Substitutions in a minibinder against a 4Fe-4S Wbl-type domain-containing protein

Target sequence: MPKHEWKDDALCLDYDTNLFFEKYEDDELLRPAIDKLCSMCPVSKMCFAVGVSQKEWGVWGGVYLEAGQLSKEFSKHKSKSDWANTWQRLTTEQ

Starting binder, the initial working design: MSAKEILKKGRKIAERRRKHAKIILKNLKEISEAQILQMIRRILRQISNLIELAKEAAKKGEMSAKDFKEFEKILKELLKTTNFLIKLLKKKQ

Predicted starting complex, target first:
């Protein structure tokens, strides 16, 4: 294991984990706020990659995952431009 | 929150967690014990929150006997899903 975990730089560490799970599902006003937080996160790209590869649940890198797969139900609030910006942020290796 | 809204919310949650439990089963080799435990905790928190909403509605006289019966059915479905996830934990050891 690395001495410094990539998670140590995540902006979500200061917030309750339920905001990225059931509260995200239940509170439509919360979703854009959590998405904004993740868009500003310095490790959002790594976070998303880990969420997908480890088949995680809830918001990872600003994307709500169901066993590592994008949730259609919890992706509908993002516009086409929101998604374009999101994918550019998460896949910018070129 | 009205009884109608509480029951609608509870039904949505029950269906969603049942769907999630099926996904966990399909991917059981790749989903960790910790992830299954986390889903169980999520369901239990939601049960607690639904109970609080129902208690508040009951204090206002807004929960009929029929509403309570439907609410009990929703809770039983959520607990059934929890028990199913516990069985999946046992399969992973």
């Amino acid at each position: 294991m690395p001495k410094h975990e990539w998670k140590d730089d995540a902006l979500c560490l200061d917030y309750d984990t339920n905001l990225f799970f059931e509260k995200y599902e239940d509170d439509e006003l919360l979703r854009p706020a959590i998405d904004k937080l993740c868009s500003m996160c310095p490790v959002s790209k790594m976070c998303f990659a880990v969420g997908v590869s480890q088949k995680e649940w809830g918001v990872w890198g600003g994307v709500y995952l169901e066993a590592g797969q994008l949730s259609k139900e919890f992706s509908k609030h993002k516009s086409k431009s929101d998604w374009a910006n999101t994918w550019q942020r998460l896949t910018t290796e070129q | 929150m009205s009884a109608k809204e509480i029951l609608k919310k509870g039904r949505k949650i029950a269906e969603r967690r049942r769907k999630h439990a099926k996904i966990i089963l399909k991917n059981l080799k790749e989903i960790s014990e910790a992830q299954i435990l986390q889903m169980i905790r999520r369901i239990l928190r939601q049960i607690s929150n639904l109970i609080e909403l129902a208690k508040e509605a009951a204090k206002k006289g807004e929960m009929s006997a029929k509403d309570f019966k439907e609410f009990e059915k929703i809770l039983k479905e959520l607990l059934k899903t929890t028990n199913f996830l516990i069985k999946l934990l046992k399969k992973k050891q």

The structures and the effects of every sequence change were inferred by computation, and none was measured.

1. The first variant carried I31Q, and its predicted binding to the target was enhanced. In the loop between the binder's first two helices, isoleucine had only grazed the target's W57 and A67. Glutamine lay against W57 and hydrogen-bonded both to it and to the backbone of the target's K55. An amide offers bonding groups that a hydrocarbon lacks, which probably outweighed the loss of a salt bridge between binder E30 and target K55. I31Q became part of the working design.

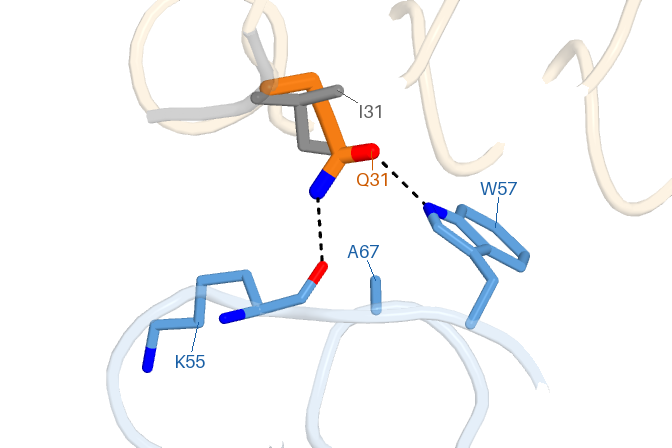
I31Q beside target K55, W57 and A67, with the old side chain in gray, the new one in orange and target residues in blue. In every panel, a dashed line is a polar contact in that particular model; the description keeps to bonds found in a majority of the models.

2. With E30K, in the binder's first helix, the variant roughly matched the working design in the predictions. Glutamate had rested against the target's K55, and lysine did the same. Reversing a charge next to a lysine might seem costly, but the salt bridge had already gone with I31Q, and the remaining contact apparently cared little about charge. E30 was retained.

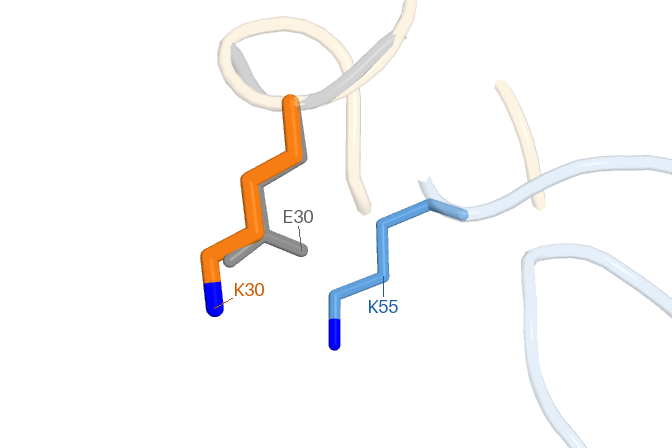
E30K with target K55.

3. Once R17K, Q35S and R42K were made together, the binder was expected to grip the target far more loosely than the working design did. R17, in the first helix, had formed a salt bridge with target E25. In the second helix, Q35 had hydrogen-bonded to the target's E56 and the backbone of Q54 and K55, while R42 had leaned on target F21 and E22. The variant yielded no reliable bound arrangement, so its new contacts could not be read. Lysine keeps arginine's charge without its broad, flat head, and serine is much shorter than glutamine, but this variant could not separate those effects. All three were discarded.

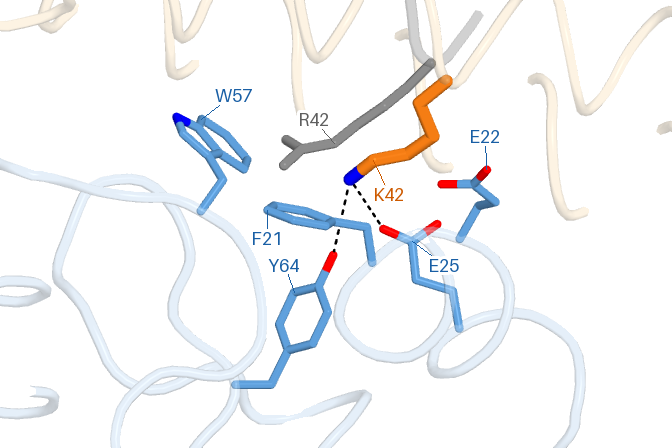
R42K with target F21, E22, E25, W57 and Y64.

4. Following Q46R, in the binder's second helix, the modelled complex was more stable. Glutamine had simply sat against the target's E22. Arginine kept that contact and added salt bridges to E25 and D26, so a long, positive side chain appeared well suited to this acidic stretch of target helix. Nearby, binder R42 gained a hydrogen bond to target N18, while binder R45 gave up its salt bridge to E22. Q46R was carried forward.

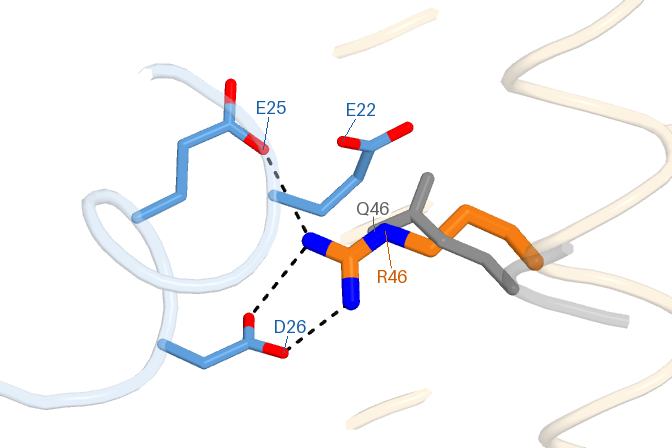
Q46R with target E22, E25 and D26.

5. Applied to the working design, H20W was predicted to be about neutral for binding. Histidine, in the first helix, had touched the target's W57 and E66 and hydrogen-bonded to E66. The larger tryptophan ring spread across target E25, W57, Y64, E66 and F74, but the hydrogen bond disappeared, and binder R17 and M39 both lost contact with target F21. The gains and losses may have cancelled, a reminder that covering more surface need not help. Histidine stayed for this round.

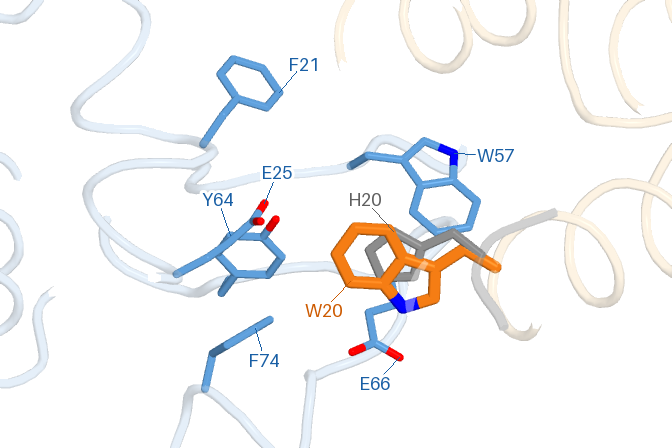
H20W with target F21, E25, W57, Y64, E66 and F74.

6. The variant combining I24Y, M39V and R46D lost a great deal of predicted affinity. I24 in the first helix and M39 in the second had both pressed against the target's W57, with M39 also reaching F21, and R46 had paired with target E25 and D26. No dependable pose emerged for comparison. Tyrosine added bulk, valine removed reach, and aspartate brought a negative charge to an acidic surface. Any of these could have hurt, and the set was rejected.

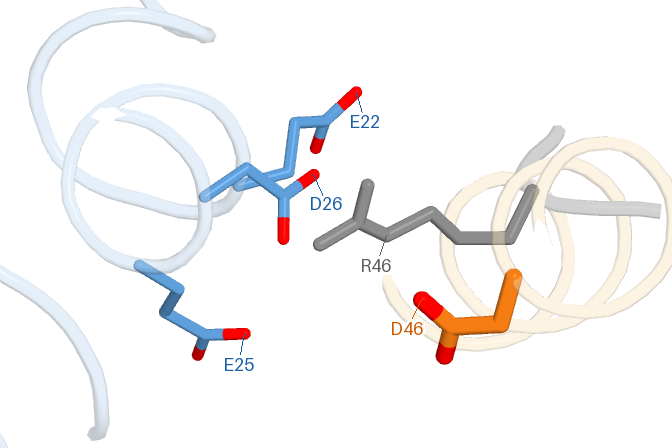
R46D with target E22, E25 and D26.

7. In the E30D variant, computed binding was essentially preserved. The shorter aspartate still touched the target's K55, as glutamate had, and the loss of the hydrogen bond from binder R42 to target N18 carried no evident cost. Together with E30K, this suggested that position 30 was forgiving of both length and charge. The working design was unchanged.

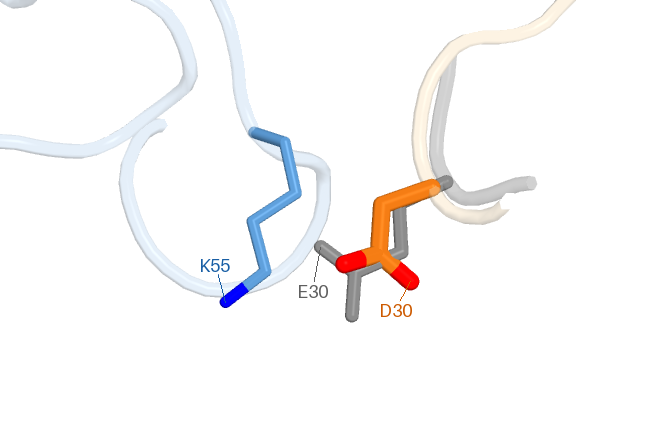
E30D with target K55.

8. Tested alone, M39V fell far short of the working design in the predictions. Methionine had extended from the second helix to two aromatic residues of the target, F21 and W57. Valine held no consistent contact with the target, and binder R17 also lost touch with F21. Both side chains are hydrophobic, so the likely problem was shape: a long, flexible methionine can settle against rings that a short, branched valine cannot reach. This substitution alone could have accounted for a large drop in variant 6. M39 was kept.

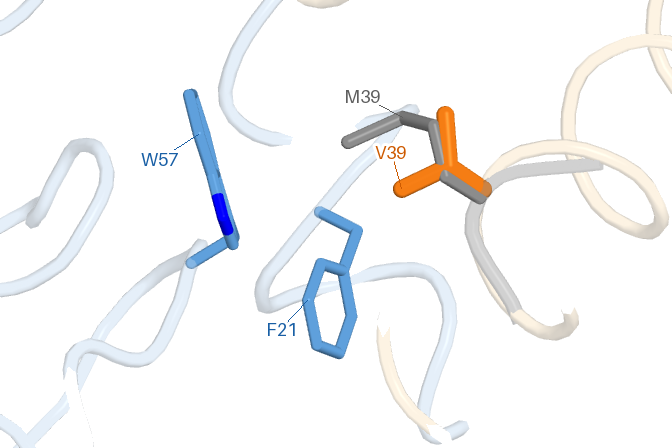
M39V with target F21 and W57.

9. With only R46D introduced, the binder was expected to hold the target more loosely. The arginine's salt bridges to target E25 and D26 vanished, and aspartate hardly met E22. Binder R42 also lost its hydrogen bond to target N18 and both its packing and its salt bridge with E22, although binder R45 recovered a salt bridge to E22. A negative side chain facing three acidic residues plausibly unsettled its neighbours as well as forfeiting its own pairings. Arginine remained at position 46.

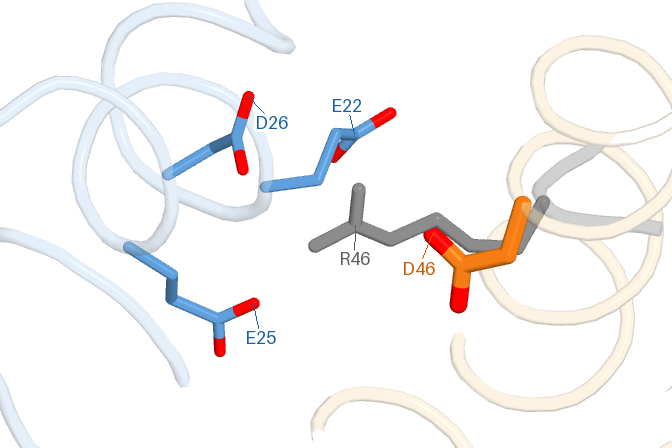
R46D with target E22, E25 and D26.

10. After Q35S on its own, the modelled complex was much less stable. Glutamine had lain along the target's E56 and hydrogen-bonded to both that residue and the backbone of target Q54. Serine kept a hydrogen bond to E56 but lost the packing and the backbone bond. Being polar was evidently not enough, and the position seemed to need the length to engage both. Q35S was therefore sufficient for a large drop like that in variant 3, leaving the effects of R17K and R42K unresolved. It was not adopted.

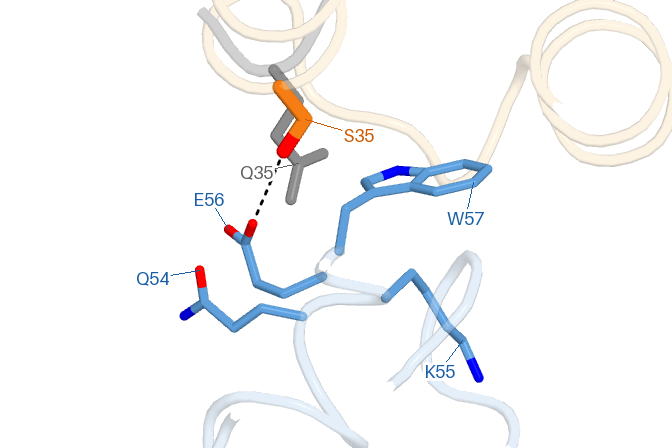
Q35S with target Q54, K55, E56 and W57.

11. On the working design, R46I was predicted to disfavor binding. Isoleucine still touched the target's E22 but could not form salt bridges with E25 and D26. As with aspartate, binder R45 picked up a salt bridge to E22 and binder R42 lost its bond to target N18. Glutamine, aspartate and isoleucine had now all trailed arginine, which pointed to positive charge with enough reach as the useful property here. R46 stayed.

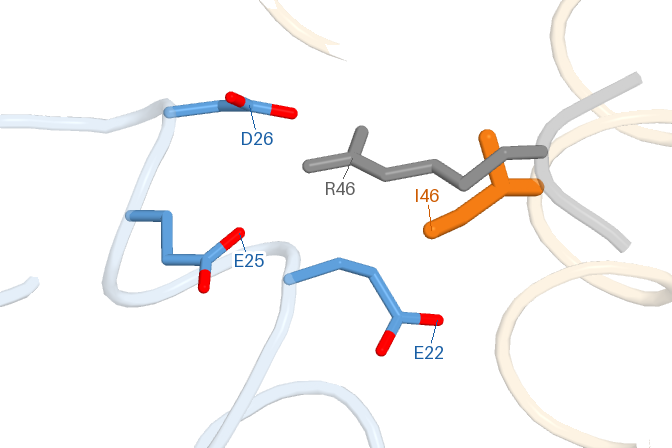
R46I with target E22, E25 and D26.

12. The Q35E variant lost much of its computed affinity. Glutamate is nearly the same size as glutamine and still lay against the target's E56, but it now set one negative charge beside another. Unable to donate hydrogen bonds in its charged form, it lost those to E56 and the backbone of target Q54. Binder R42 also lost its hydrogen bond to target N18 and its salt bridge to E22. Read alongside Q35S, this implied that position 35 needed both length and a hydrogen-bond donor, so glutamine was retained.

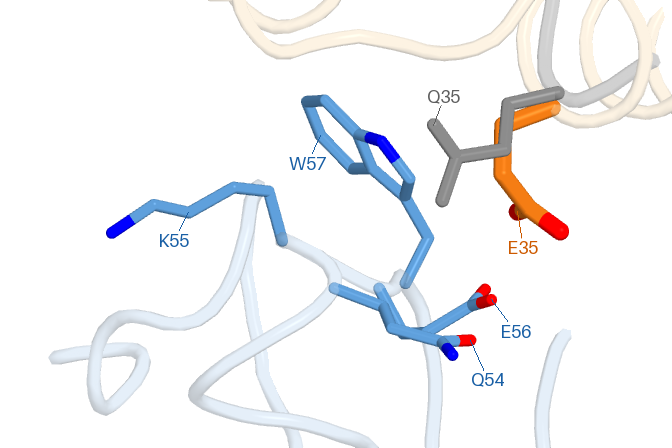
Q35E with target Q54, K55, E56 and W57.

13. For the Q31W variant, predicted binding was sharply diminished. The loop glutamine had hydrogen-bonded to the target's K55 backbone and to W57, while also packing against W57. With tryptophan, no trustworthy bound structure was obtained, so the cause could not be seen in the contacts. A bulky, rigid ring may have been unable to fit there or to reproduce the amide's bonds. Q31 was left in place.

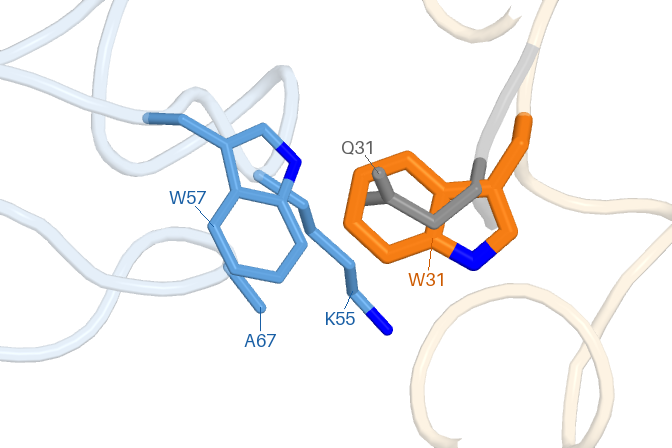
Q31W with target K55, W57 and A67.

14. The combination of H20W, R41L and L75I came out about level with the working design in the predictions. Tryptophan again covered target E25, W57, Y64, E66 and F74, this time keeping the hydrogen bond to E66, and binder R17 and M39 again lost target F21. Position 41 in the second helix and position 75 in the third had no lasting target contact before or after. The result resembled H20W alone, so keeping the hydrogen bond brought no clear benefit in this setting. None of the three was taken up here.

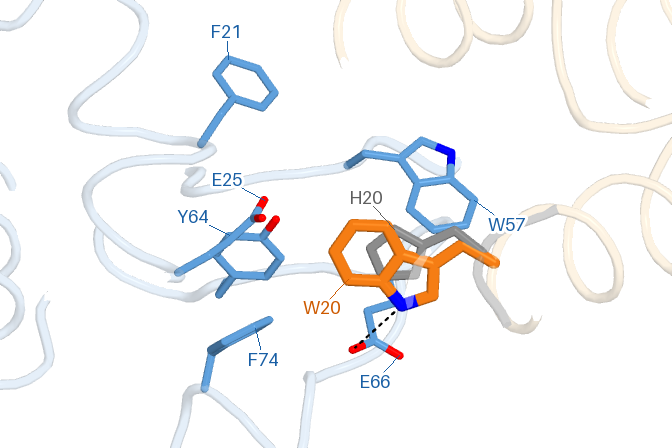
H20W with target F21, E25, W57, Y64, E66 and F74.

15. Once K19R, H20W and F71L were made together, the binder was expected to grip the target more tightly. In the working design, K19 in the first helix had no stable target contact, whereas arginine formed salt bridges with target E66 and E73. W20 lay against target W57, Y64, E66 and F74 and kept histidine's hydrogen bond to E66. Binder R16 gained packing against target E73, while R17 and M39 lost target F21. Position 71, in the third helix, made no consistent target contact with either side chain. Since H20W had been neutral before, the new salt bridges were a plausible source of the gain, but neither K19R nor F71L was tested alone, and the three may have cooperated. All three entered the working design.

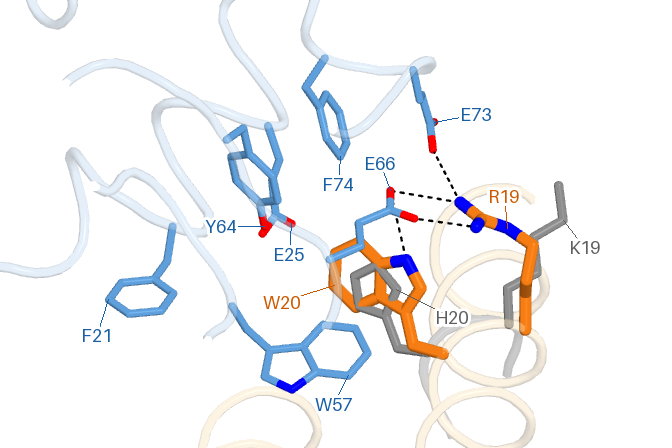
H20W and K19R with target F21, E25, W57, Y64, E66, E73 and F74.

16. Following R42M, the modelled complex was far less stable. From the second helix, arginine had packed against the target's F21 and E22, formed a salt bridge with E22 and hydrogen-bonded to N18. Methionine preserved only the F21 contact. Binder R45 gained a salt bridge to E22, which did not make up the difference, and binder R16 lost its packing on target E73. Arginine probably suited this mixed surface because it joins a long hydrocarbon stem to a charged, hydrogen-bonding tip. R42 was kept.

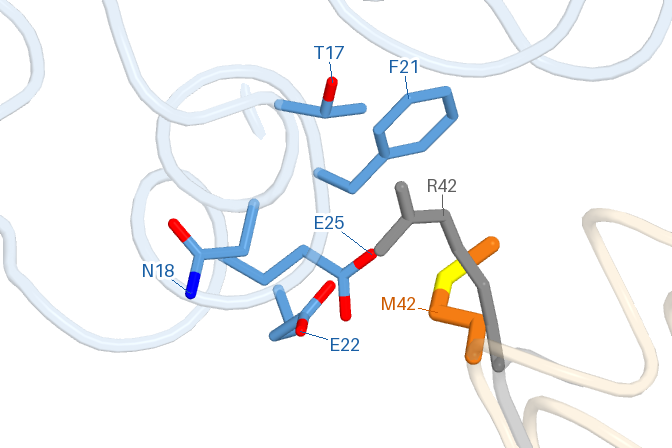
R42M with target T17, N18, F21, E22 and E25.

The best design overall was variant 15, carrying K19R, H20W, I31Q, Q46R and F71L. It had a confidently modelled interface and was predicted to bind far better than the starting binder.

Final sequence: MSAKEILKKGRKIAERRRRWAKIILKNLKEQSEAQILQMIRRILRRISNLIELAKEAAKKGEMSAKDFKELEKILKELLKTTNFLIKLLKKKQ

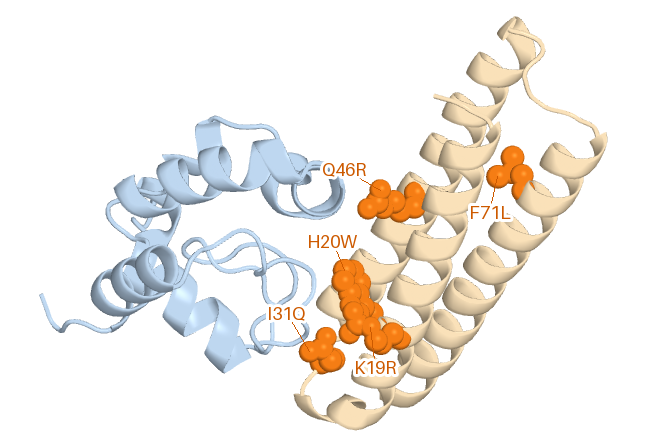
The whole final complex, with the target in pale blue, the binder in pale orange and side chains that differ from the start as orange spheres.

For this target, the predictions favored positive side chains facing its two acidic patches. At target E22, E25 and D26, binder R42 and R46 were the best supported by individual substitutions, with K9 and R17 adding salt bridges. Target E66 was paired with binder R19, and E73 with R16 and R19, although their separate contributions were not established.

Around the target's W57, the predictions favored a hydrophobic side chain with methionine's reach at binder position 39, accompanied by I23, I24 and either histidine or tryptophan at 20. Along the target loop from Q54 to W57, they favored glutamines at binder positions 31 and 35, neutral amides long enough to bond to backbone and side chains. Position 30 tolerated either charge. The changes to avoid, by these predictions, were shortening 35 or 39, putting an acid at 35 or 46, replacing the arginine at 42 or 46 with a hydrophobic residue, and placing a bulky ring at 31.